# Fitting a minibinder to an Acinetobacter DUF2059 protein

The DUF2059 domain-containing protein from Acinetobacter poses a problem of mixed chemistry. Its helices present methionines, aliphatic side chains and aromatic rings among hydroxyls, amides and acids. A binder must cover the greasy patches without denying polar groups their partners. Structures and binding outcomes here are all computed, and none has been measured in an experiment.

Target sequence: MKKFNQLLCSIALCSLSFTTFAQPATEASVEKALKLSDISGTLAQSQQDMRPIYDQQAEEVIRNIFKIQQLNAEQQKAAKQIADVTASFSQKLISDPKFVQMLKRVYMQTFTEEEVLANIQFLETPIGQSINKKSSKMMAEIMRNSIEMSTAMMQDPTTQKEMNQRVEKILKPLFKQNEHSK

Starting binder: SPSSLKSEIYSILLQVSTIVMTLVATKIEKKKLKKKLKKTDDEEEKKELKEEAIIEVIKIAIKLEILNSLIFS

Predicted starting complex, target first:
């Protein structure tokens, strides 16, 4: 009798949990979680980590616009200057207080208060801090290696030729005027 | 979850940089197109030149998206 009633109470409590709405995360808890995760350090490090990507994007733009494989000294300088423009815009974006406010708002809309408090409890441990720092280092290393791999793939002449031909085959029929060239 | 937020920040920056680079490419292709249009009065050739410029920008945008898709894990 007592064990059966305890089972029914447990089932009822589980049922109530499924029917109740979880509380949204509070701004105070989200601010604490972001501070413990070192959000300011993450934003600062992102500028260094993204720089090689901005450089490669700018070089790819120049290679395709001028239809070249190797950039000369002037073209390299132009690529660096274009990457500087992107980096300057990125810095302005992450430095705007509205950017961090957006991160807080999305965090509050995504996670429950209970989930944020659990995250805070984890980040307050030495192991939690170690994992947080190592995850940042792992992210940076993966991105660095990924840009090297993707650059090598994009510079392959067979890959470039195939991609260009496929894109033209898809797009040219959309311009009926080009049909006369056959 | 803290690593998820970091990944989202980097993804946002990657998307923003792609937009900026596509706008740069568009501006340069427009300048190239303007020079080519000055060399001809043929309306059919002008139409072809405009279409080619659009195709070139789309190719660049696709190549940037492929580059970006190979960066994330």

The 73-residue binder meets the target with two helices. Each design is compared with its parent, the best design so far. Mutated residues belong to the binder, and their contact partners to the target.

## Design 1: P2E/L13F

In helix 1, P2 rests against target N119 and L123, and L13 against M50. With P2E/L13F, this binder is predicted to grip the target far worse.

E2 hydrogen-bonds to Y107 and N119, while F13 reaches S46, M50, S90 and I94. Binder V16, T18 and M21 lose contacts, so the ring may wedge the helix out of place.

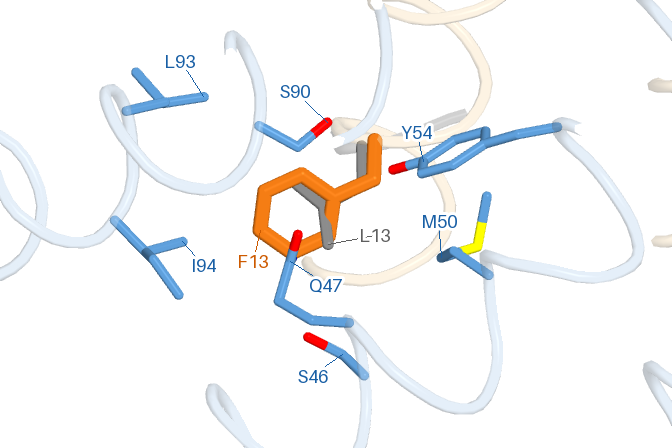
L13F near target S46, M50, S90 and I94, with the old side chain gray, the new one orange and target residues blue. Throughout, dashed lines are the polar contacts of just the one model drawn; the text follows the consensus of the predictions, so the two can differ.

## Design 2: A25L/E51K/N68L

A25 grazes target V61 and I65. In helix 2, E51 lies against F175 and N68 hydrogen-bonds to Q57. With these mutations, the modelled binder may well bind much less avidly.

L25 meets I65 and K51 keeps F175, but leucine 68 cannot hydrogen-bond to Q57. Binder T18 loses its bond there too, so stranding this amide is one plausible cost.

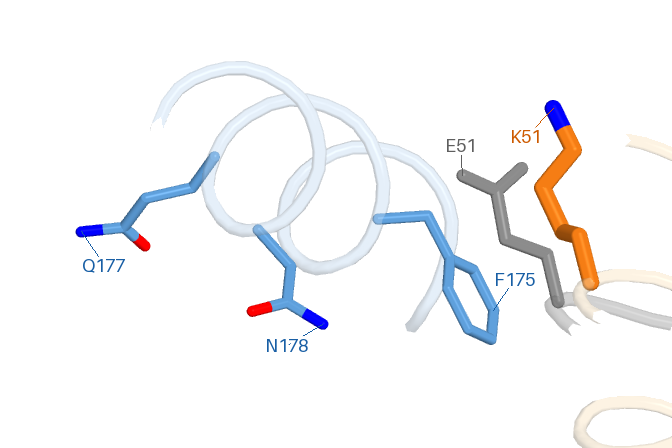
E51K beside target F175, Q177 and N178.

## Design 3: V16L/E44Q/I66M

V16 touches target F89, E44 has no lasting partner, and I66 covers M154 and M163. For this trio, the computed binding verdict is neutral.

L16 extends to S90 and L93, M66 retains only M163, and Q44 stays free. Gains and losses may cancel.

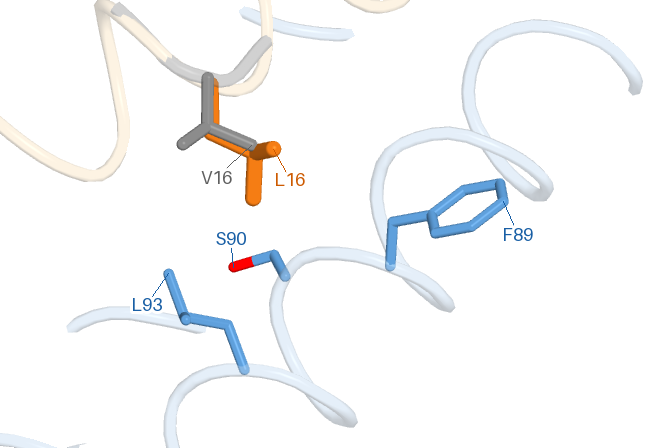
V16L beside target F89, S90 and L93.

## Design 4: S7K/M21L/L67M

S7 brushes target M139, M21 spans Y54, Q57, A58, I82 and T86, and L67 meets Q56 and S150. With S7K/M21L/L67M, this binder is expected to grip better, and it becomes the parent.

K7 lies against M139, L21 settles against Q57, A58 and V61, and M67 reaches T151 and M154. Longer, flexible chains may suit the target's methionines, but no mutation can be credited alone.

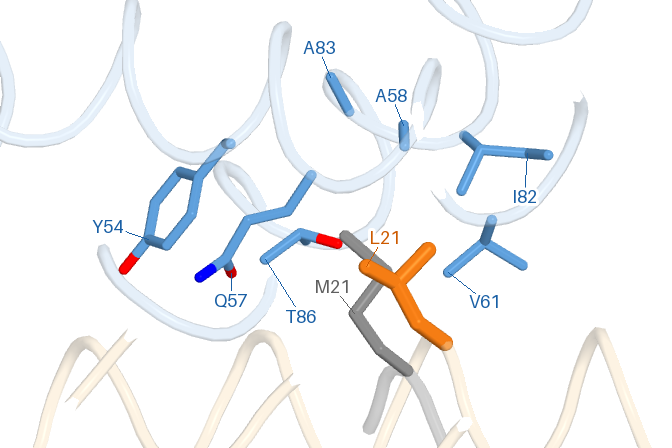
M21L among target Y54, Q57, A58, V61, I82 and T86.

## Design 5: V16Q/I55E/M67Y

V16 contacts target F89, I55 covers L171, K172 and F175, and M67 meets T151 and M154. With these mutations, the binder may well bind just as before, according to the prediction.

Q16 hydrogen-bonds to the backbone at F89 and S90, and Y67 to T151, while E55 keeps only F175. The new bonds may offset lost hydrophobic contact.

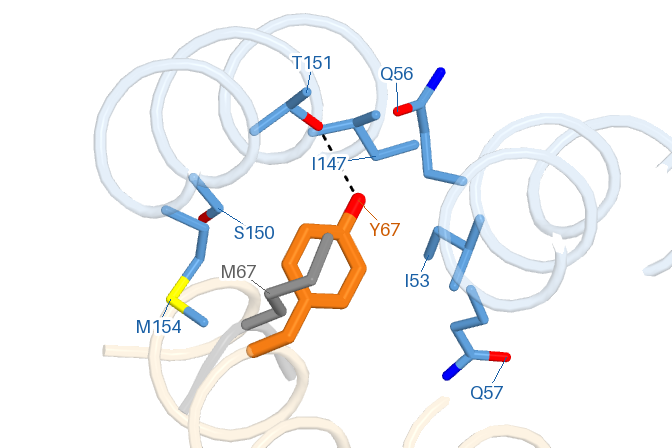
M67Y near target Q57, S150, T151 and M154.

## Design 6: K7R/A25V/L70E

K7 rests against target M139, A25 skims V61 and I65, and L70 covers S150 and M153. Here the predicted binding verdict is unfavorable.

R7 and E70 keep the same partners, and V25 meets I65. Placing a carboxylate against M153 probably costs hydration without supplying a countercharge, though crowding at position 25 could also contribute.

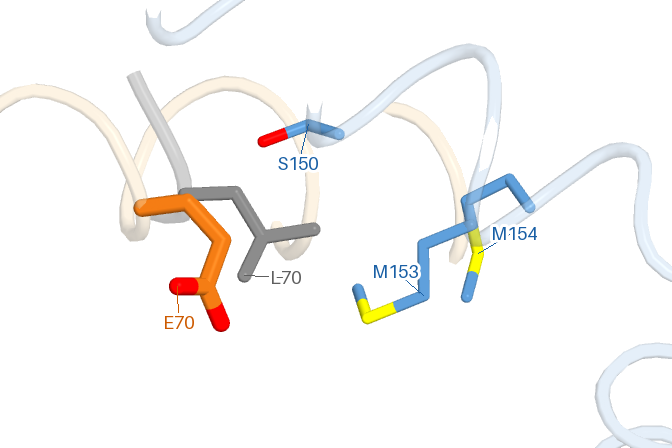
L70E beside target S150, M153 and M154.

## Design 7: E51F/L64G

E51 touches target F175 near the like-charged E179, and L64 lies against Q57 and V61. With E51F/L64G, the modelled binder grips the target worse.

F51 spreads over E168, L171 and F175, but G64 has no stable contact. Glycine removes a packing side chain and favors helices poorly, which may outweigh the ring's gains.

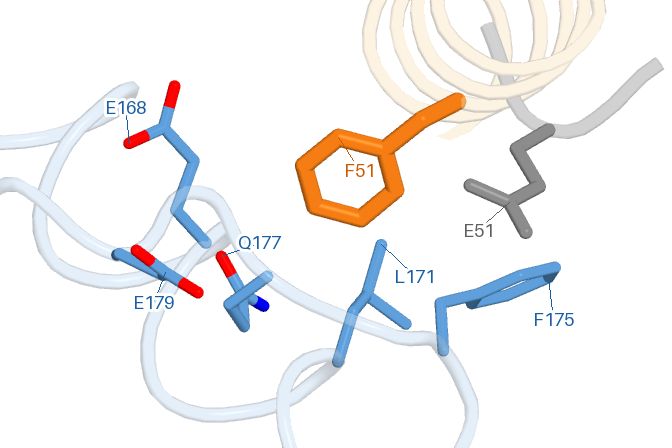
E51F near target E168, L171, F175 and E179.

## Design 8: L14E/A25Q/K32F

L14 contacts target M50 and I53, A25 sits at the edge of V61 and I65, and K32 hydrogen-bonds to the I65 backbone. The prediction is that this binder may well bind less avidly.

E14 hydrogen-bonds to Q57 but brings charge against M50. Q25 meets I65, and F32 trades its hydrogen bond for packing with I65 and F66. Each larger replacement for A25 has accompanied a predicted loss, suggesting limited room, although none is tested alone.

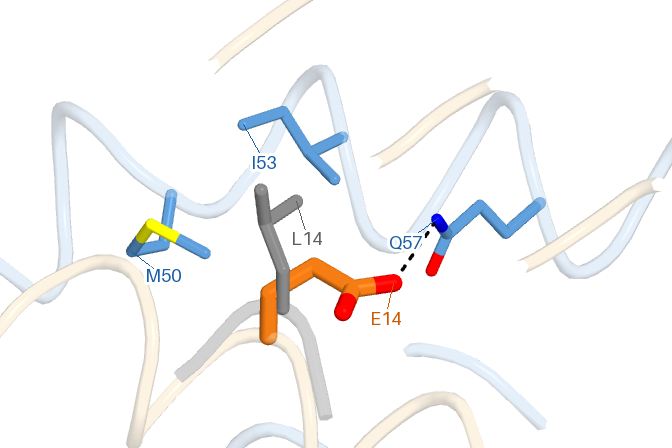
L14E beside target M50, I53 and Q57.

## Design 9: L13Q/E51L

L13 touches target M50, and its backbone hydrogen-bonds to Y54. E51 lies against F175. Looking at L13Q/E51L, the computed verdict is strongly unfavorable.

Q13 bonds to S46 but puts an amide against nonpolar M50 and I94. L51 keeps F175, while binder K47 loses its salt bridge to E179. Together with design 1, this suggests that position 13 needs both leucine's size and its hydrophobicity, though position 51 may share the blame.

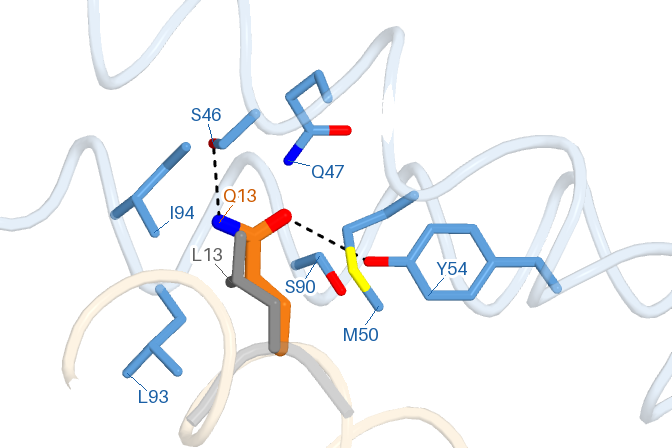
L13Q among target S46, M50, Y54 and I94.

## Design 10: L21M/M67Q

L21 meets target Q57, A58 and V61, and M67 meets T151 and M154. With L21M/M67Q, the predicted grip is about the same.

M21 regains Y54, I82 and T86, and Q67 hydrogen-bonds to Q56, Q57, S150 and T151. Position 67 appears to accept either packing or polar bonding, as its mixed surroundings would allow.

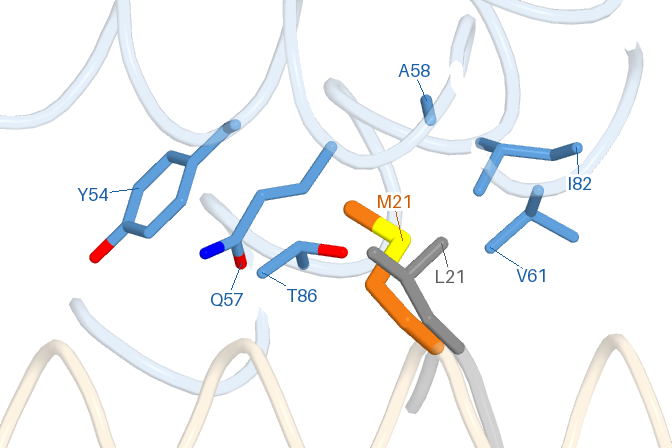
L21M among target Y54, Q57, A58, V61, I82 and T86.

## Design 11: I12V/E29D/E56M

I12 touches target F99, E29 grazes I65, and E56 forms a salt bridge with K67 near the like-charged E168. With these mutations, the modelled binder may well bind as avidly as its parent.

V12 largely withdraws from F99, D29 meets I65, and M56 makes only glancing contacts. Losing the salt bridge may be balanced by relieving repulsion.

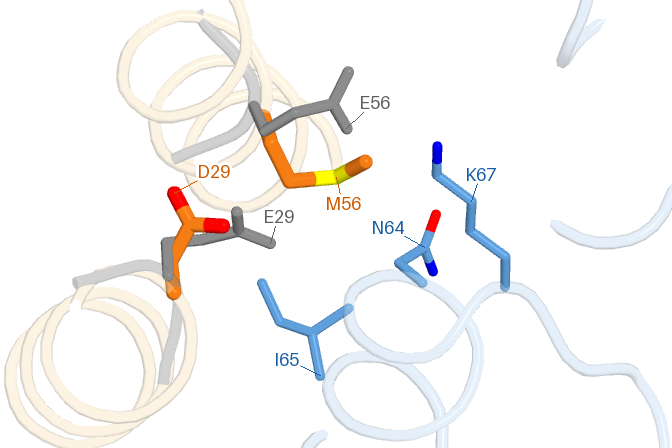
E56M and E29D near target N64, I65 and K67.

## Design 12: I55E/K63L/L64N

I55 covers target L171, K172 and F175. K63 pairs with E60, hydrogen-bonds to N64 and lies along M154 and M163, while L64 touches Q57 and V61. The expected binding verdict is unfavorable.

E55 approaches the like-charged E168, L63 keeps only M154, and asparagine 64 scarcely reaches Q57. Since I55E also appears in neutral design 5, suspicion falls on positions 63 and 64.

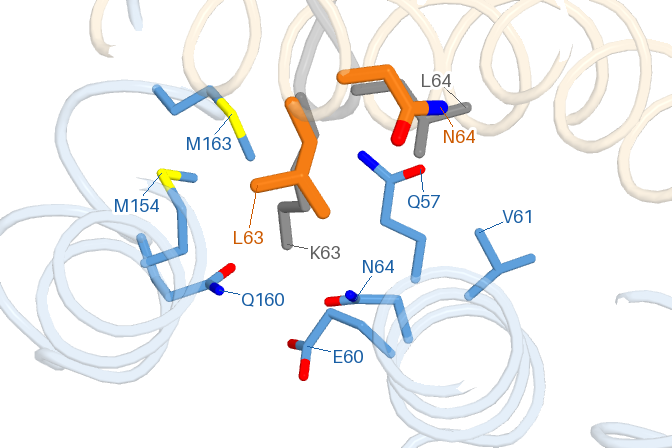
K63L and L64N near target Q57, E60, V61, N64, M154 and M163.

## Design 13: K6L/Y10T/S17Q

K6 hydrogen-bonds to target N132, S135 and S136. Y10 bonds to D49 and contacts S46, M50, M139 and M143, while S17 touches Y54 and bonds to Q57. With K6L/Y10T/S17Q, the computed grip is far worse.

L6 meets S136 and M139, T10 retains only M143, and Q17 lies against Y54, Q57 and T86. All these positions lose their hydrogen bonds, and losing the tyrosine ring probably compounds the damage.

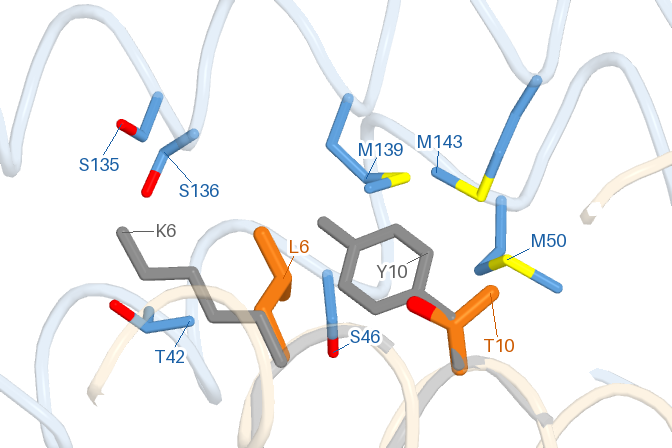
Y10T and K6L near target T42, S46, M50, S136, M139 and M143.

## Design 14: I9S/E51D

I9 contacts target L43 and L103, and E51 touches F175 near E179. With I9S/E51D, the binder may well bind just as before in the model.

S9 meets F99, and new contacts from binder P2 and L5 may compensate for the smaller side chain. D51 preserves both the charge and the F175 contact.

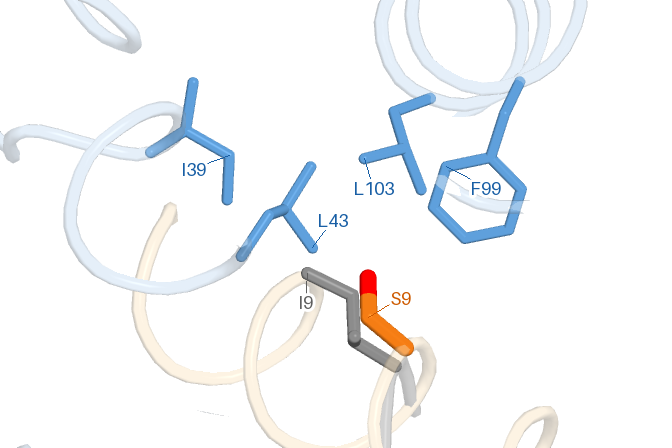
I9S near target I39, L43, F99 and L103.

## Design 15: S3L/L14A

S3 has no persistent partner, and L14 lies against target M50 and I53. Looking at S3L/L14A, the predicted verdict is favorable, and this design becomes the parent.

L3 reaches S135, while A14 only brushes M50 and Q57. Binder L13 now contacts I94, and binder F72 contacts M50. Alanine may let these neighbors settle without introducing the charge that L14E does, but its effect cannot be separated from that of S3L.

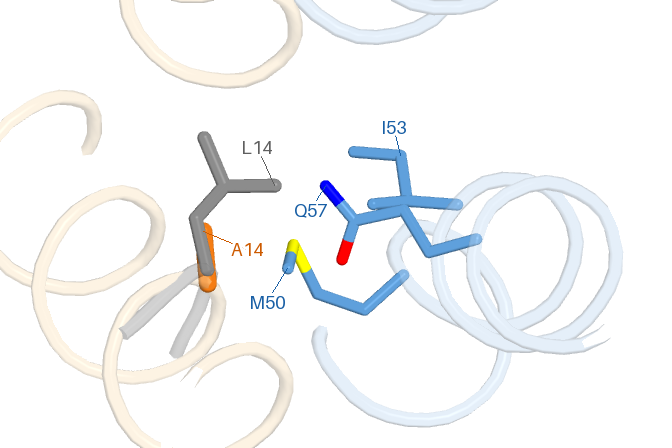
L14A beside target M50, I53 and Q57.

## Design 16: I12L/T18S

I12 rests against target F99, and T18 skims Q57. With I12L/T18S, this binder is predicted to grip about the same.

Both replacements keep those contacts, as such conservative exchanges often do. The parent stays.

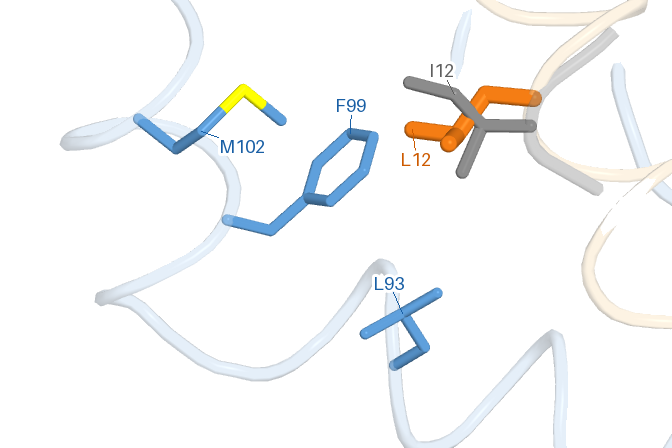
I12L beside target L93, F99 and M102.

## What this target wants

The best design overall is design 15, carrying S3L/S7K/L14A/M21L/L67M. It is predicted to bind far better than the starting binder, with a confidently modelled interface.

Final binder: SPLSLKKEIYSILAQVSTIVLTLVATKIEKKKLKKKLKKTDDEEEKKELKEEAIIEVIKIAIKLEIMNSLIFS

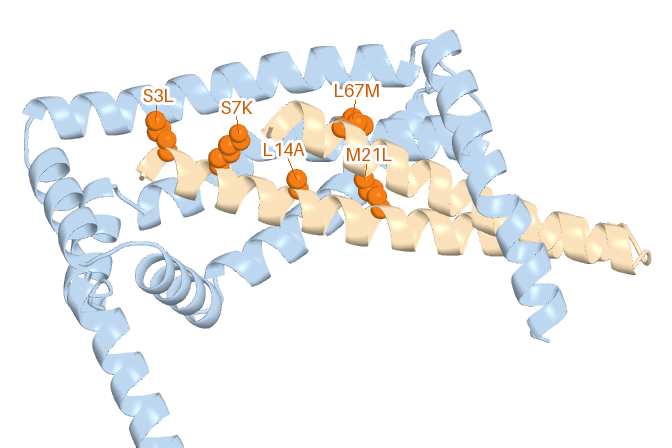
The final complex, with the target pale blue, the binder pale orange and side chains that differ from the start as orange spheres.

Because mutations arrive in groups, these preferences are inferences. On helix 1, the predictions favor hydrogen-bonding side chains at binder K6, Y10 and S17, facing target S136, D49 and Q57 respectively. They favor leucine at 13, between target M50 and I94, and alanine at 14 and 25.

On helix 2, they favor binder K63 bonding to target N64, binder N68 bonding to Q57, and leucines at 64 and 70 covering target V61 and M153. An acid at 51 also fares best, although its contacts do not explain why. Binder positions 9, 12, 16, 21 and 67 appear more forgiving.

The predictions discourage a ring or an amide at 13, added bulk at 25, acids at 14 or 70, and glycine or asparagine at 64. They also discourage giving up the hydrogen bonds at 6, 10, 17, 63 and 68, since designs that gain contacts elsewhere do not appear to make up the loss.